Interviewer: A lysine on one of the target's helices sits between acidic residues from the antibody's heavy and light chains. The target is a DUF4123 domain-containing protein from Formosa: METTIQRLQLHTQNEILVLNEPEQFAELTNNLNCSIIGSLLKTSSVSCAVLFVTTKQDLFNQMITLFPKLTDDSILWIAYPKQTSKSYILELYNHEAWEEIKDYSLQPVRKIELLDRWNALRFRKIEYLKN
The starting heavy and light variable domains are: VH: EVKLHQSGAELVNPGASVKISCKAPGYNVNYDYTEWVKQRPGHGLEWIGEIHPGIDDINYNEKFKDKATFTADTSSNTAYMQLSSLTSDDSAVYYCAKYKPLYWGQGTTVTVSS VL: DIELTQSPSSMYASLGERVTITCKASQDVENYINWFQQKPGKSPKTLIYHASKLKDGVPSRFSGSGSGQDYSLIISSLEFEDMGIYYCLQLYTDLSTFGGGTKLELK

This is the structural model for those sequences.
Amino acid sequence: METTIQRLQLHTQNEILVLNEPEQFAELTNNLNCSIIGSLLKTSSVSCAVLFVTTKQDLFNQMITLFPKLTDDSILWIAYPKQTSKSYILELYNHEAWEEIKDYSLQPVRKIELLDRWNALRFRKIEYLKN
Amino acid sequence: EVKLHQSGAELVNPGASVKISCKAPGYNVNYDYTEWVKQRPGHGLEWIGEIHPGIDDINYNEKFKDKATFTADTSSNTAYMQLSSLTSDDSAVYYCAKYKPLYWGQGTTVTVSS
Amino acid sequence: DIELTQSPSSMYASLGERVTITCKASQDVENYINWFQQKPGKSPKTLIYHASKLKDGVPSRFSGSGSGQDYSLIISSLEFEDMGIYYCLQLYTDLSTFGGGTKLELK
Repeated sequence: METTIQRLQLHTQNEILVLNEPEQFAELTNNLNCSIIGSLLKTSSVSCAVLFVTTKQDLFNQMITLFPKLTDDSILWIAYPKQTSKSYILELYNHEAWEEIKDYSLQPVRKIELLDRWNALRFRKIEYLKN
Repeated sequence: EVKLHQSGAELVNPGASVKISCKAPGYNVNYDYTEWVKQRPGHGLEWIGEIHPGIDDINYNEKFKDKATFTADTSSNTAYMQLSSLTSDDSAVYYCAKYKPLYWGQGTTVTVSS
Repeated sequence: DIELTQSPSSMYASLGERVTITCKASQDVENYINWFQQKPGKSPKTLIYHASKLKDGVPSRFSGSGSGQDYSLIISSLEFEDMGIYYCLQLYTDLSTFGGGTKLELK
């Protein structure tokens, strides 16, 4: 049985950006031998991120800043509460939805359940996906 | 503007099954939802459900949960809907669509003989 | 499930007339509403997505508005080619639902 950290592929990372996480998640990451960064202002390059979101506006504001900082083939997870819509998160790959990000082609590649009350979607840049 | 191609019309006997295909060149079935929609003659549109094979996310309208089954074949880049235990109420045009939906297939007419 | 109620179910309108079709959701759907036009014997065609965004290639006389539970499709000046049936669809939840449709006929 894979642990939460293994399912998110975090156990191999040297540095992880984590935003808006619940305390339960922070407790999981406290035991990792890696750097945990809690602010986009504290890094210029992101190879691994886990974003907890509850509103469309918060996701949009963070992604505008995050997109230019994503390294090639980064690990990007967006977690959202089970009782809320995921439709605004799926706009990350809808070319006709967000004018500001229409040139960034992210595809959802995995969905997992997280911390009992959350779902998480993993996104990858389309150029790193097999046809 | 329609880039999704569906399999051709079906005339079938009651109690049989039918499998409808949905394909588009340049469209990777693993990276997007495929939506399925029913329309009986003289009736409105009914959402049957959706499948995203790459993330294993499948959602059915409860009305169709025992009628429709979604699959996909990555090697042929094709999404499928199978309709089982056909009755005259299943006679309809069936559409596939992309991105809830922004793009539509041409439709597949299924006629269940009386 | 989220119910969508379209009004009117059918209507007659004259060429050049401003037409408004409404779609009321049973809960807030946060602008996750698409609008479609369907002509007899044809596949549906997407006109408006995300409540107010015009799909590329759709004439500018079409527009969408609304928020929360109340949404509208507007045709600013009706043309003959606009005859058909119009549907709304909510995409807010994993279980999408269509409105009942609005048939638009020339007066």

Designer: That is Lys86, salt-bridged to H:Asp57 and L:Asp94. H: and L: mark the antibody chains, target residues have no prefix, and numbering is sequential along each chain. Every structure and outcome here is predicted, with no affinity measurements behind it.

Interviewer: Tighter or looser binding after H:Ile55Ala/L:Tyr32Arg/L:Asp94Ser?

Designer: Far looser, by prediction, with no reliable pose. Originally, H:Ile55 lies against Pro108, Val109 and Arg110 on a strand, L:Tyr32 against Ser87 and Glu91, and L:Asp94 pairs with Lys86. Shrinking the first, charging the second or neutralizing the third could be responsible.

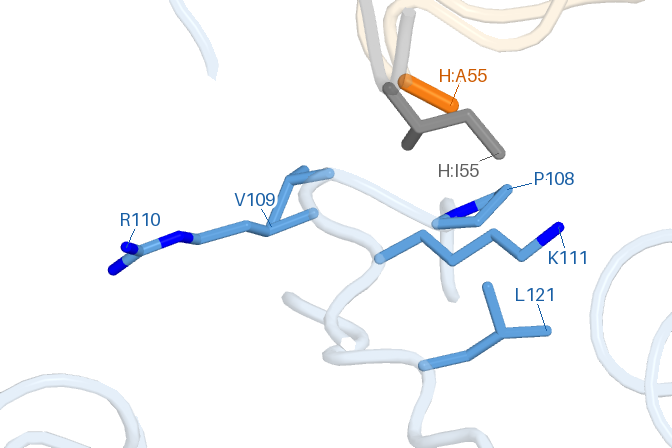
H:Ile55Ala overlaid on the earlier pose near Pro108 to Lys111, with the old side chain gray, the new orange and target residues blue. The close-ups each come from a single predicted structure, whose polar contacts are dashed; a bond that most other predictions lack is treated as absent in the text.

Interviewer: Choose one label for H:His52Phe/H:Leu102Ala: beneficial, detrimental or neutral.

Designer: Strongly beneficial in the model, so this becomes the incumbent. In CDR-H2, histidine only grazes Pro108, whereas phenylalanine packs against it, plausibly because a nonpolar ring suits proline. Alanine gives up leucine's faint touch on Asn94, and the H:Tyr31 backbone gains a hydrogen bond to Gln107. Neither replacement is tested alone.

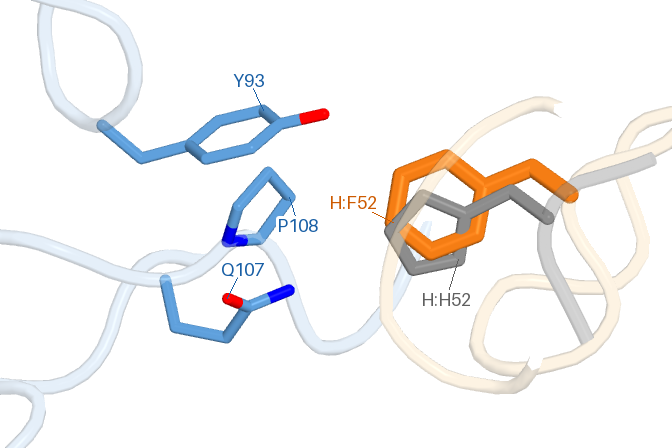
H:His52Phe beside Tyr93, Gln107 and Pro108.

Interviewer: I'm considering ordering H:Lys100Asp/L:Tyr32Leu. Better or worse than the incumbent?

Designer: Worse; predicted binding drops. Aspartate in CDR-H3 loses lysine's contact with Asn94. Leucine merely brushes Ser85 and Ser87, where tyrosine packs against Ser87 and Tyr88 and hydrogen-bonds to the latter's backbone. The pose moves, and CDR-H1 loses hydrogen bonds.

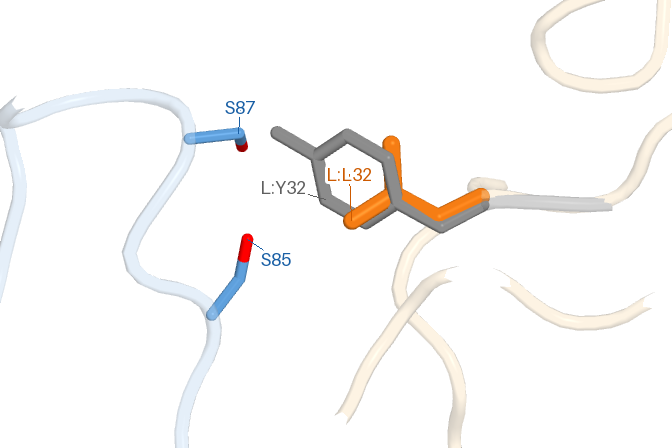
L:Tyr32Leu near Ser85 and Ser87, with the old binder overlaid on the new pose.

Interviewer: Would L:Tyr49His/L:Asp94Asn improve the binder?

Designer: Probably not; it looks far worse. Neither residue at framework position L:49 holds a steady contact. Asparagine keeps aspartate's shape but loses its salt bridge to Lys86, and as the binder shifts, H:Tyr33 and H:Asp57 also lose their bonds to that lysine. The missing charge is the likelier cause.

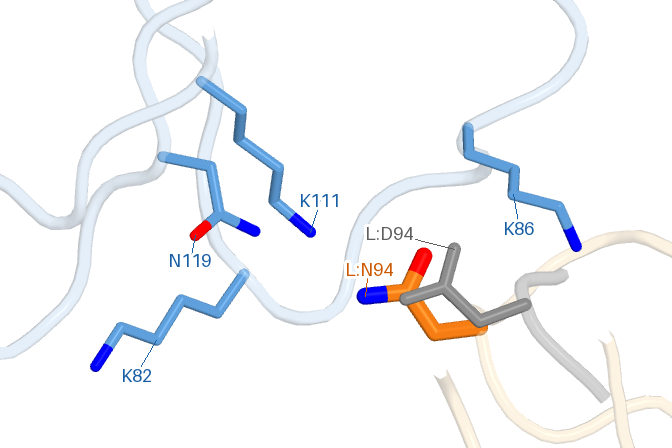
L:Asp94Asn with Lys82, Lys86 and Lys111.

Interviewer: Does H:Asp57Gln/H:Asn59Leu/L:Tyr32Met tighten or loosen binding?

Designer: It is predicted to loosen it greatly, leaving the placement uncertain. Glutamine lacks the charge with which H:Asp57 bridges Lys86 and Lys111, and methionine lacks tyrosine's ring and hydroxyl. H:Asn59 hardly reaches Lys86, so it seems to have less to lose.

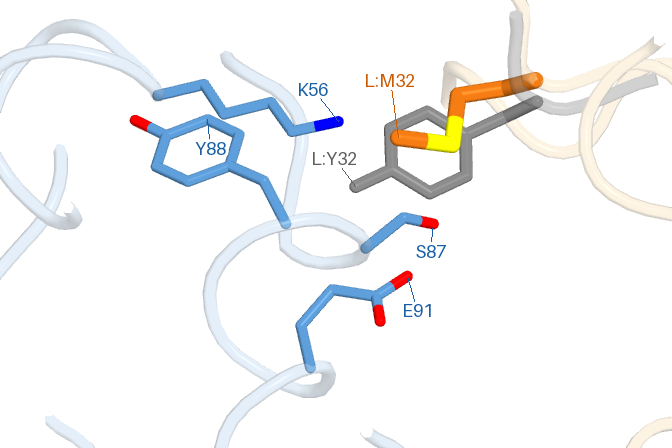
L:Tyr32Met overlaid on the earlier pose near Ser87, Tyr88 and Glu91.

Interviewer: Which label fits H:Asn28Tyr/L:Tyr32Arg/L:Asp94Glu?

Designer: Severely detrimental, as computed, and no trustworthy complex emerges. H:Asn28 only skims Asn131. Arginine again displaces the ring beside Ser87, while glutamate keeps the charge for Lys86 but adds length. Reach may matter at L:94, though the other replacements obscure that.

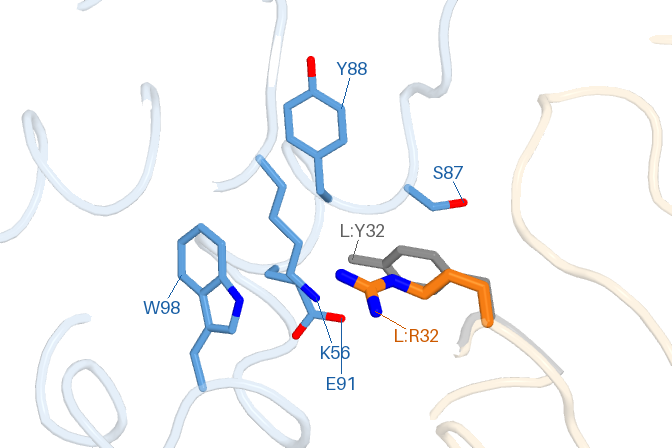
L:Tyr32Arg overlaid on the earlier pose near Lys56, Ser87 and Glu91.

Interviewer: Is H:Ile55Met/H:Asp57Tyr a better or worse one to order?

Designer: Much worse in the prediction, without a dependable pose. Both replacements fall in CDR-H2. Flexible methionine may fit Pro108 through Lys111 less well than branched isoleucine, and tyrosine puts uncharged bulk where aspartate pairs with the lysines.

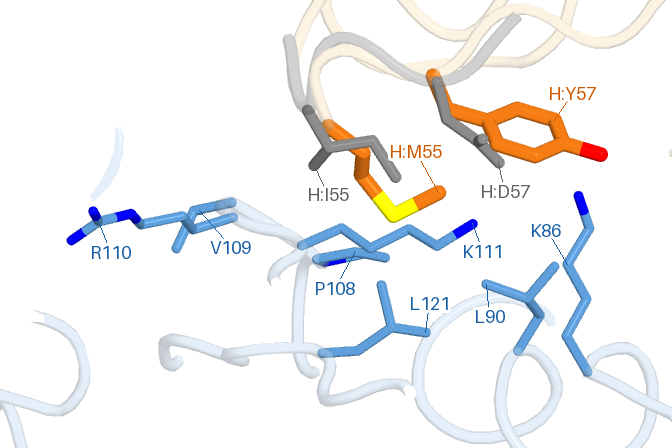
H:Ile55Met/H:Asp57Tyr overlaid on the earlier pose near Lys86 and Pro108 to Lys111.

Interviewer: Would H:Asn28Gly/H:Asp57Gly help?

Designer: Probably not; it looks much worse, and the model cannot place it with confidence. H:Asn28 is peripheral, so I suspect the lost carboxylate between Lys86 and Lys111, although glycines can also make loops floppier.

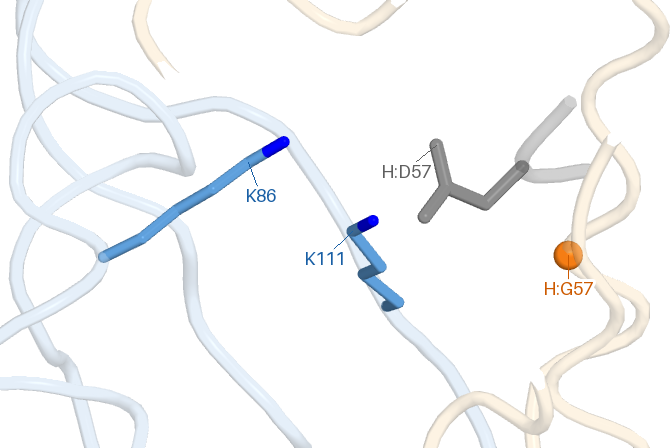
H:Asp57Gly with Lys86 and Lys111.

Interviewer: Tighter or looser with L:Tyr32Gly/L:Tyr49Ser/L:Leu91Val?

Designer: Looser, the model says. Glycine forfeits the packing on Ser87 and Tyr88, and the L:91 backbone loses its hydrogen bond to Ser87. Position L:49 stays out of steady contact. The binder repositions, and H:Tyr33 and H:Asp57 lose their bonds to Lys86.

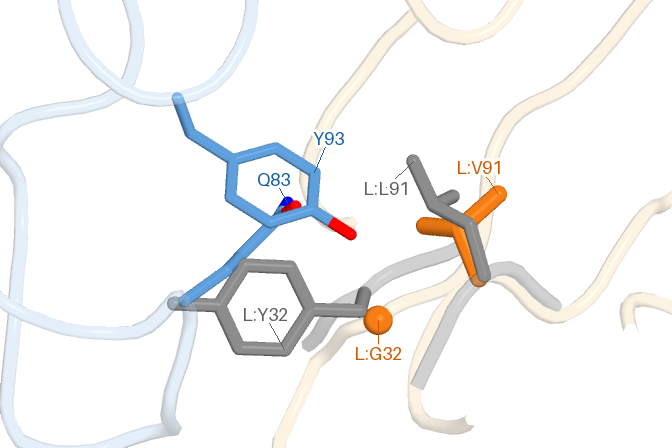
L:Tyr32Gly/L:Leu91Val with Gln83 and Tyr93, the old binder overlaid on the new pose.

Interviewer: How would you label H:Tyr99Leu/H:Lys100Gln/L:Thr93Ser?

Designer: Beneficial, by prediction, and the incumbent now carries all three. Glutamine trades lysine's packing on Asn94 for packing and a hydrogen bond with Glu96, which suits its amide. Positions H:99 and L:93 have no stable contact before or after, so contacts cannot explain any part they play.

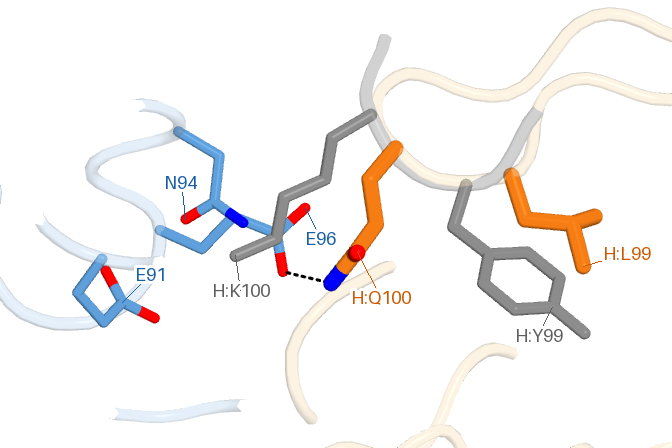
H:Lys100Gln/H:Tyr99Leu near Glu91, Asn94 and Glu96.

Interviewer: If I order H:Asp57Ile/L:Tyr92Ala, do I gain or lose?

Designer: You lose a great deal of predicted binding. Isoleucine cannot keep the Lys111 salt bridge and scarcely touches it or Ile89. In CDR-L3, alanine loses tyrosine's packing on Ser85 and backbone hydrogen bonds to Ser85 and Ser87, suggesting the ring helps seat the loop. A new bridge from H:Glu35 to Lys86 does not compensate.

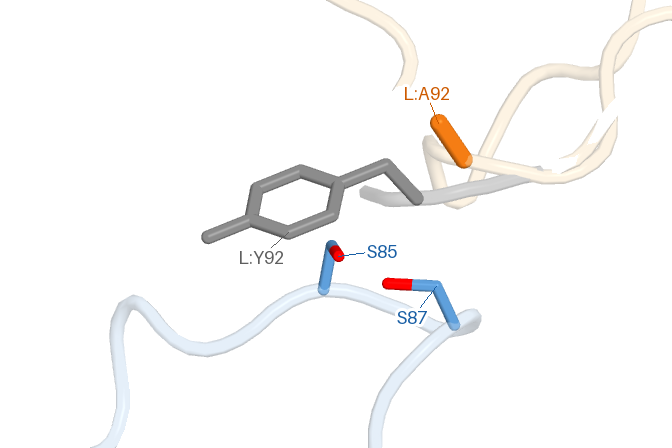
L:Tyr92Ala beside Ser85 and Ser87.

Interviewer: Would H:Ile55Asp/L:His50Met make it better?

Designer: Probably not; it looks far worse, with no convincing pose. Despite nearby Arg110 and Lys111, the strand seems to favor isoleucine's nonpolar surface over an acid. Methionine also replaces the histidine resting on Ala97, so the cause is unresolved.

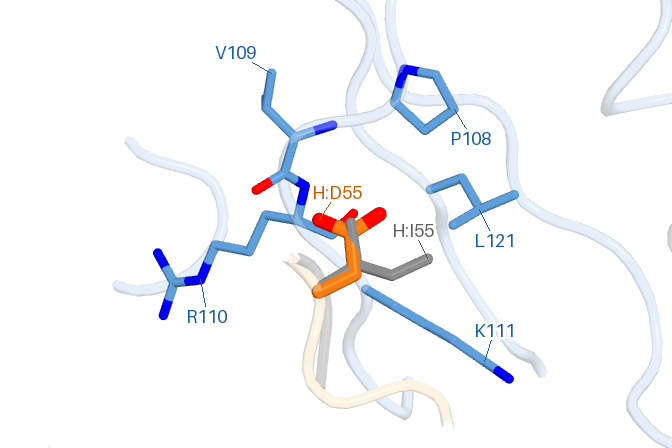
H:Ile55Asp overlaid on the earlier pose near Pro108 to Lys111.

Interviewer: Is binding tighter or looser after H:Tyr31His/L:Tyr32Phe?

Designer: Tighter in the model, making this the incumbent. Histidine retains the Gln107 contacts and adds a backbone hydrogen bond to Tyr93. Phenylalanine gives up tyrosine's contacts with Glu91 but packs against Lys56, Ser87 and Leu90, so the hydroxyl appears dispensable. The pose shifts, bringing H:Tyr33 and H:Phe52 onto Ile89 while H:Gln100 leaves Glu96. Either replacement could drive the gain.

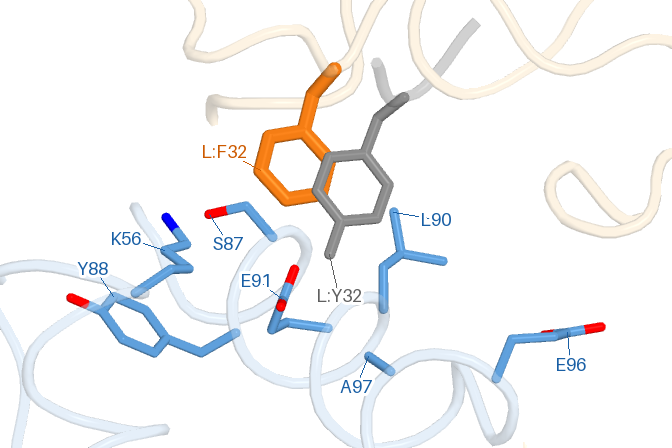
L:Tyr32Phe among Lys56, Ser87, Leu90 and Glu91.

Interviewer: And your label for H:Phe52Trp/L:Leu91Tyr?

Designer: Detrimental, as modelled. Tryptophan keeps Pro108 but trades Ile89 for Leu90 and Tyr93. Tyrosine leaves leucine's contact on Leu90 and hydrogen-bonds to Glu96 and, through its backbone, Ser87. H:Tyr33 comes off Ile89 and H:Gln100 off Leu90, so the added bulk may disrupt a snug nonpolar fit.

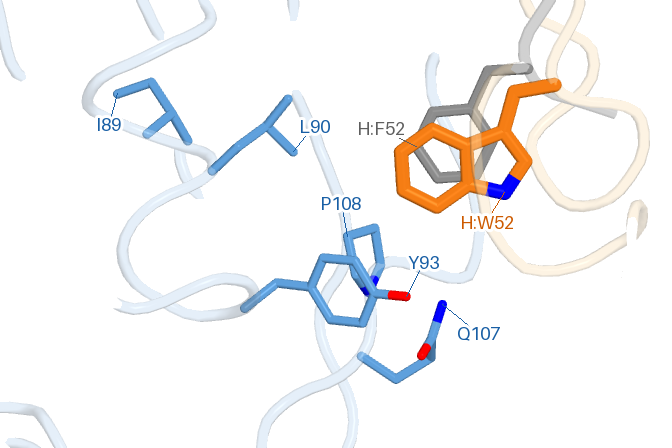
H:Phe52Trp near Ile89, Leu90, Tyr93 and Pro108.

Interviewer: Which design is best overall?

Designer: The one with H:Tyr31His/H:His52Phe/H:Tyr99Leu/H:Lys100Gln/H:Leu102Ala/L:Tyr32Phe/L:Thr93Ser, predicted to bind far better than the start through a confidently modelled interface: VH: EVKLHQSGAELVNPGASVKISCKAPGYNVNHDYTEWVKQRPGHGLEWIGEIFPGIDDINYNEKFKDKATFTADTSSNTAYMQLSSLTSDDSAVYYCAKLQPAYWGQGTTVTVSS VL: DIELTQSPSSMYASLGERVTITCKASQDVENFINWFQQKPGKSPKTLIYHASKLKDGVPSRFSGSGSGQDYSLIISSLEFEDMGIYYCLQLYSDLSTFGGGTKLELK

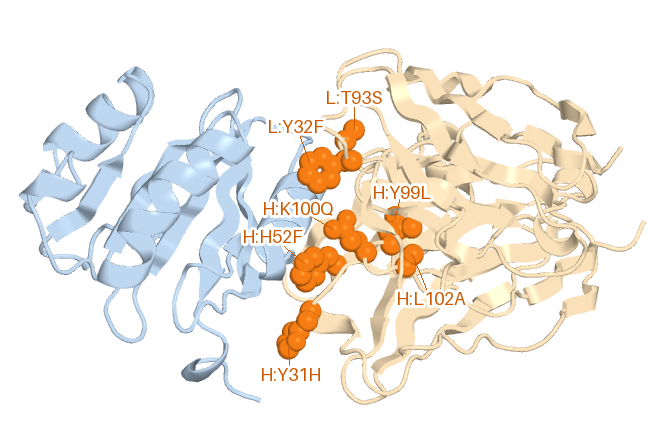
The final complex, target pale blue and binder pale orange, with changed side chains as orange spheres.

Interviewer: What does this target want from a binder?

Designer: The predictions favor acids facing its lysines: H:Glu35 and H:Glu50 at Lys86, H:Asp57 at Lys111, and L:Glu30 at Lys56. They favor aspartate at L:94, which ends up hydrogen-bonded to the backbone around Ser85, with L:Tyr92 beside Thr84 and Ser87 and the H:His31 backbone engaging Tyr93 and Gln107.

They also favor well-fitted nonpolar side chains: H:Ile55 along the strand, H:Phe52 on Ile89 and Pro108, and L:Leu91 and an aromatic L:32 against Leu90. They argue against replacing H:Asp57, L:Asp94 or H:Ile55, removing the ring at L:32 or L:92, and enlarging H:52 and L:91 together. Every trial combines replacements, so these individual preferences remain inferences.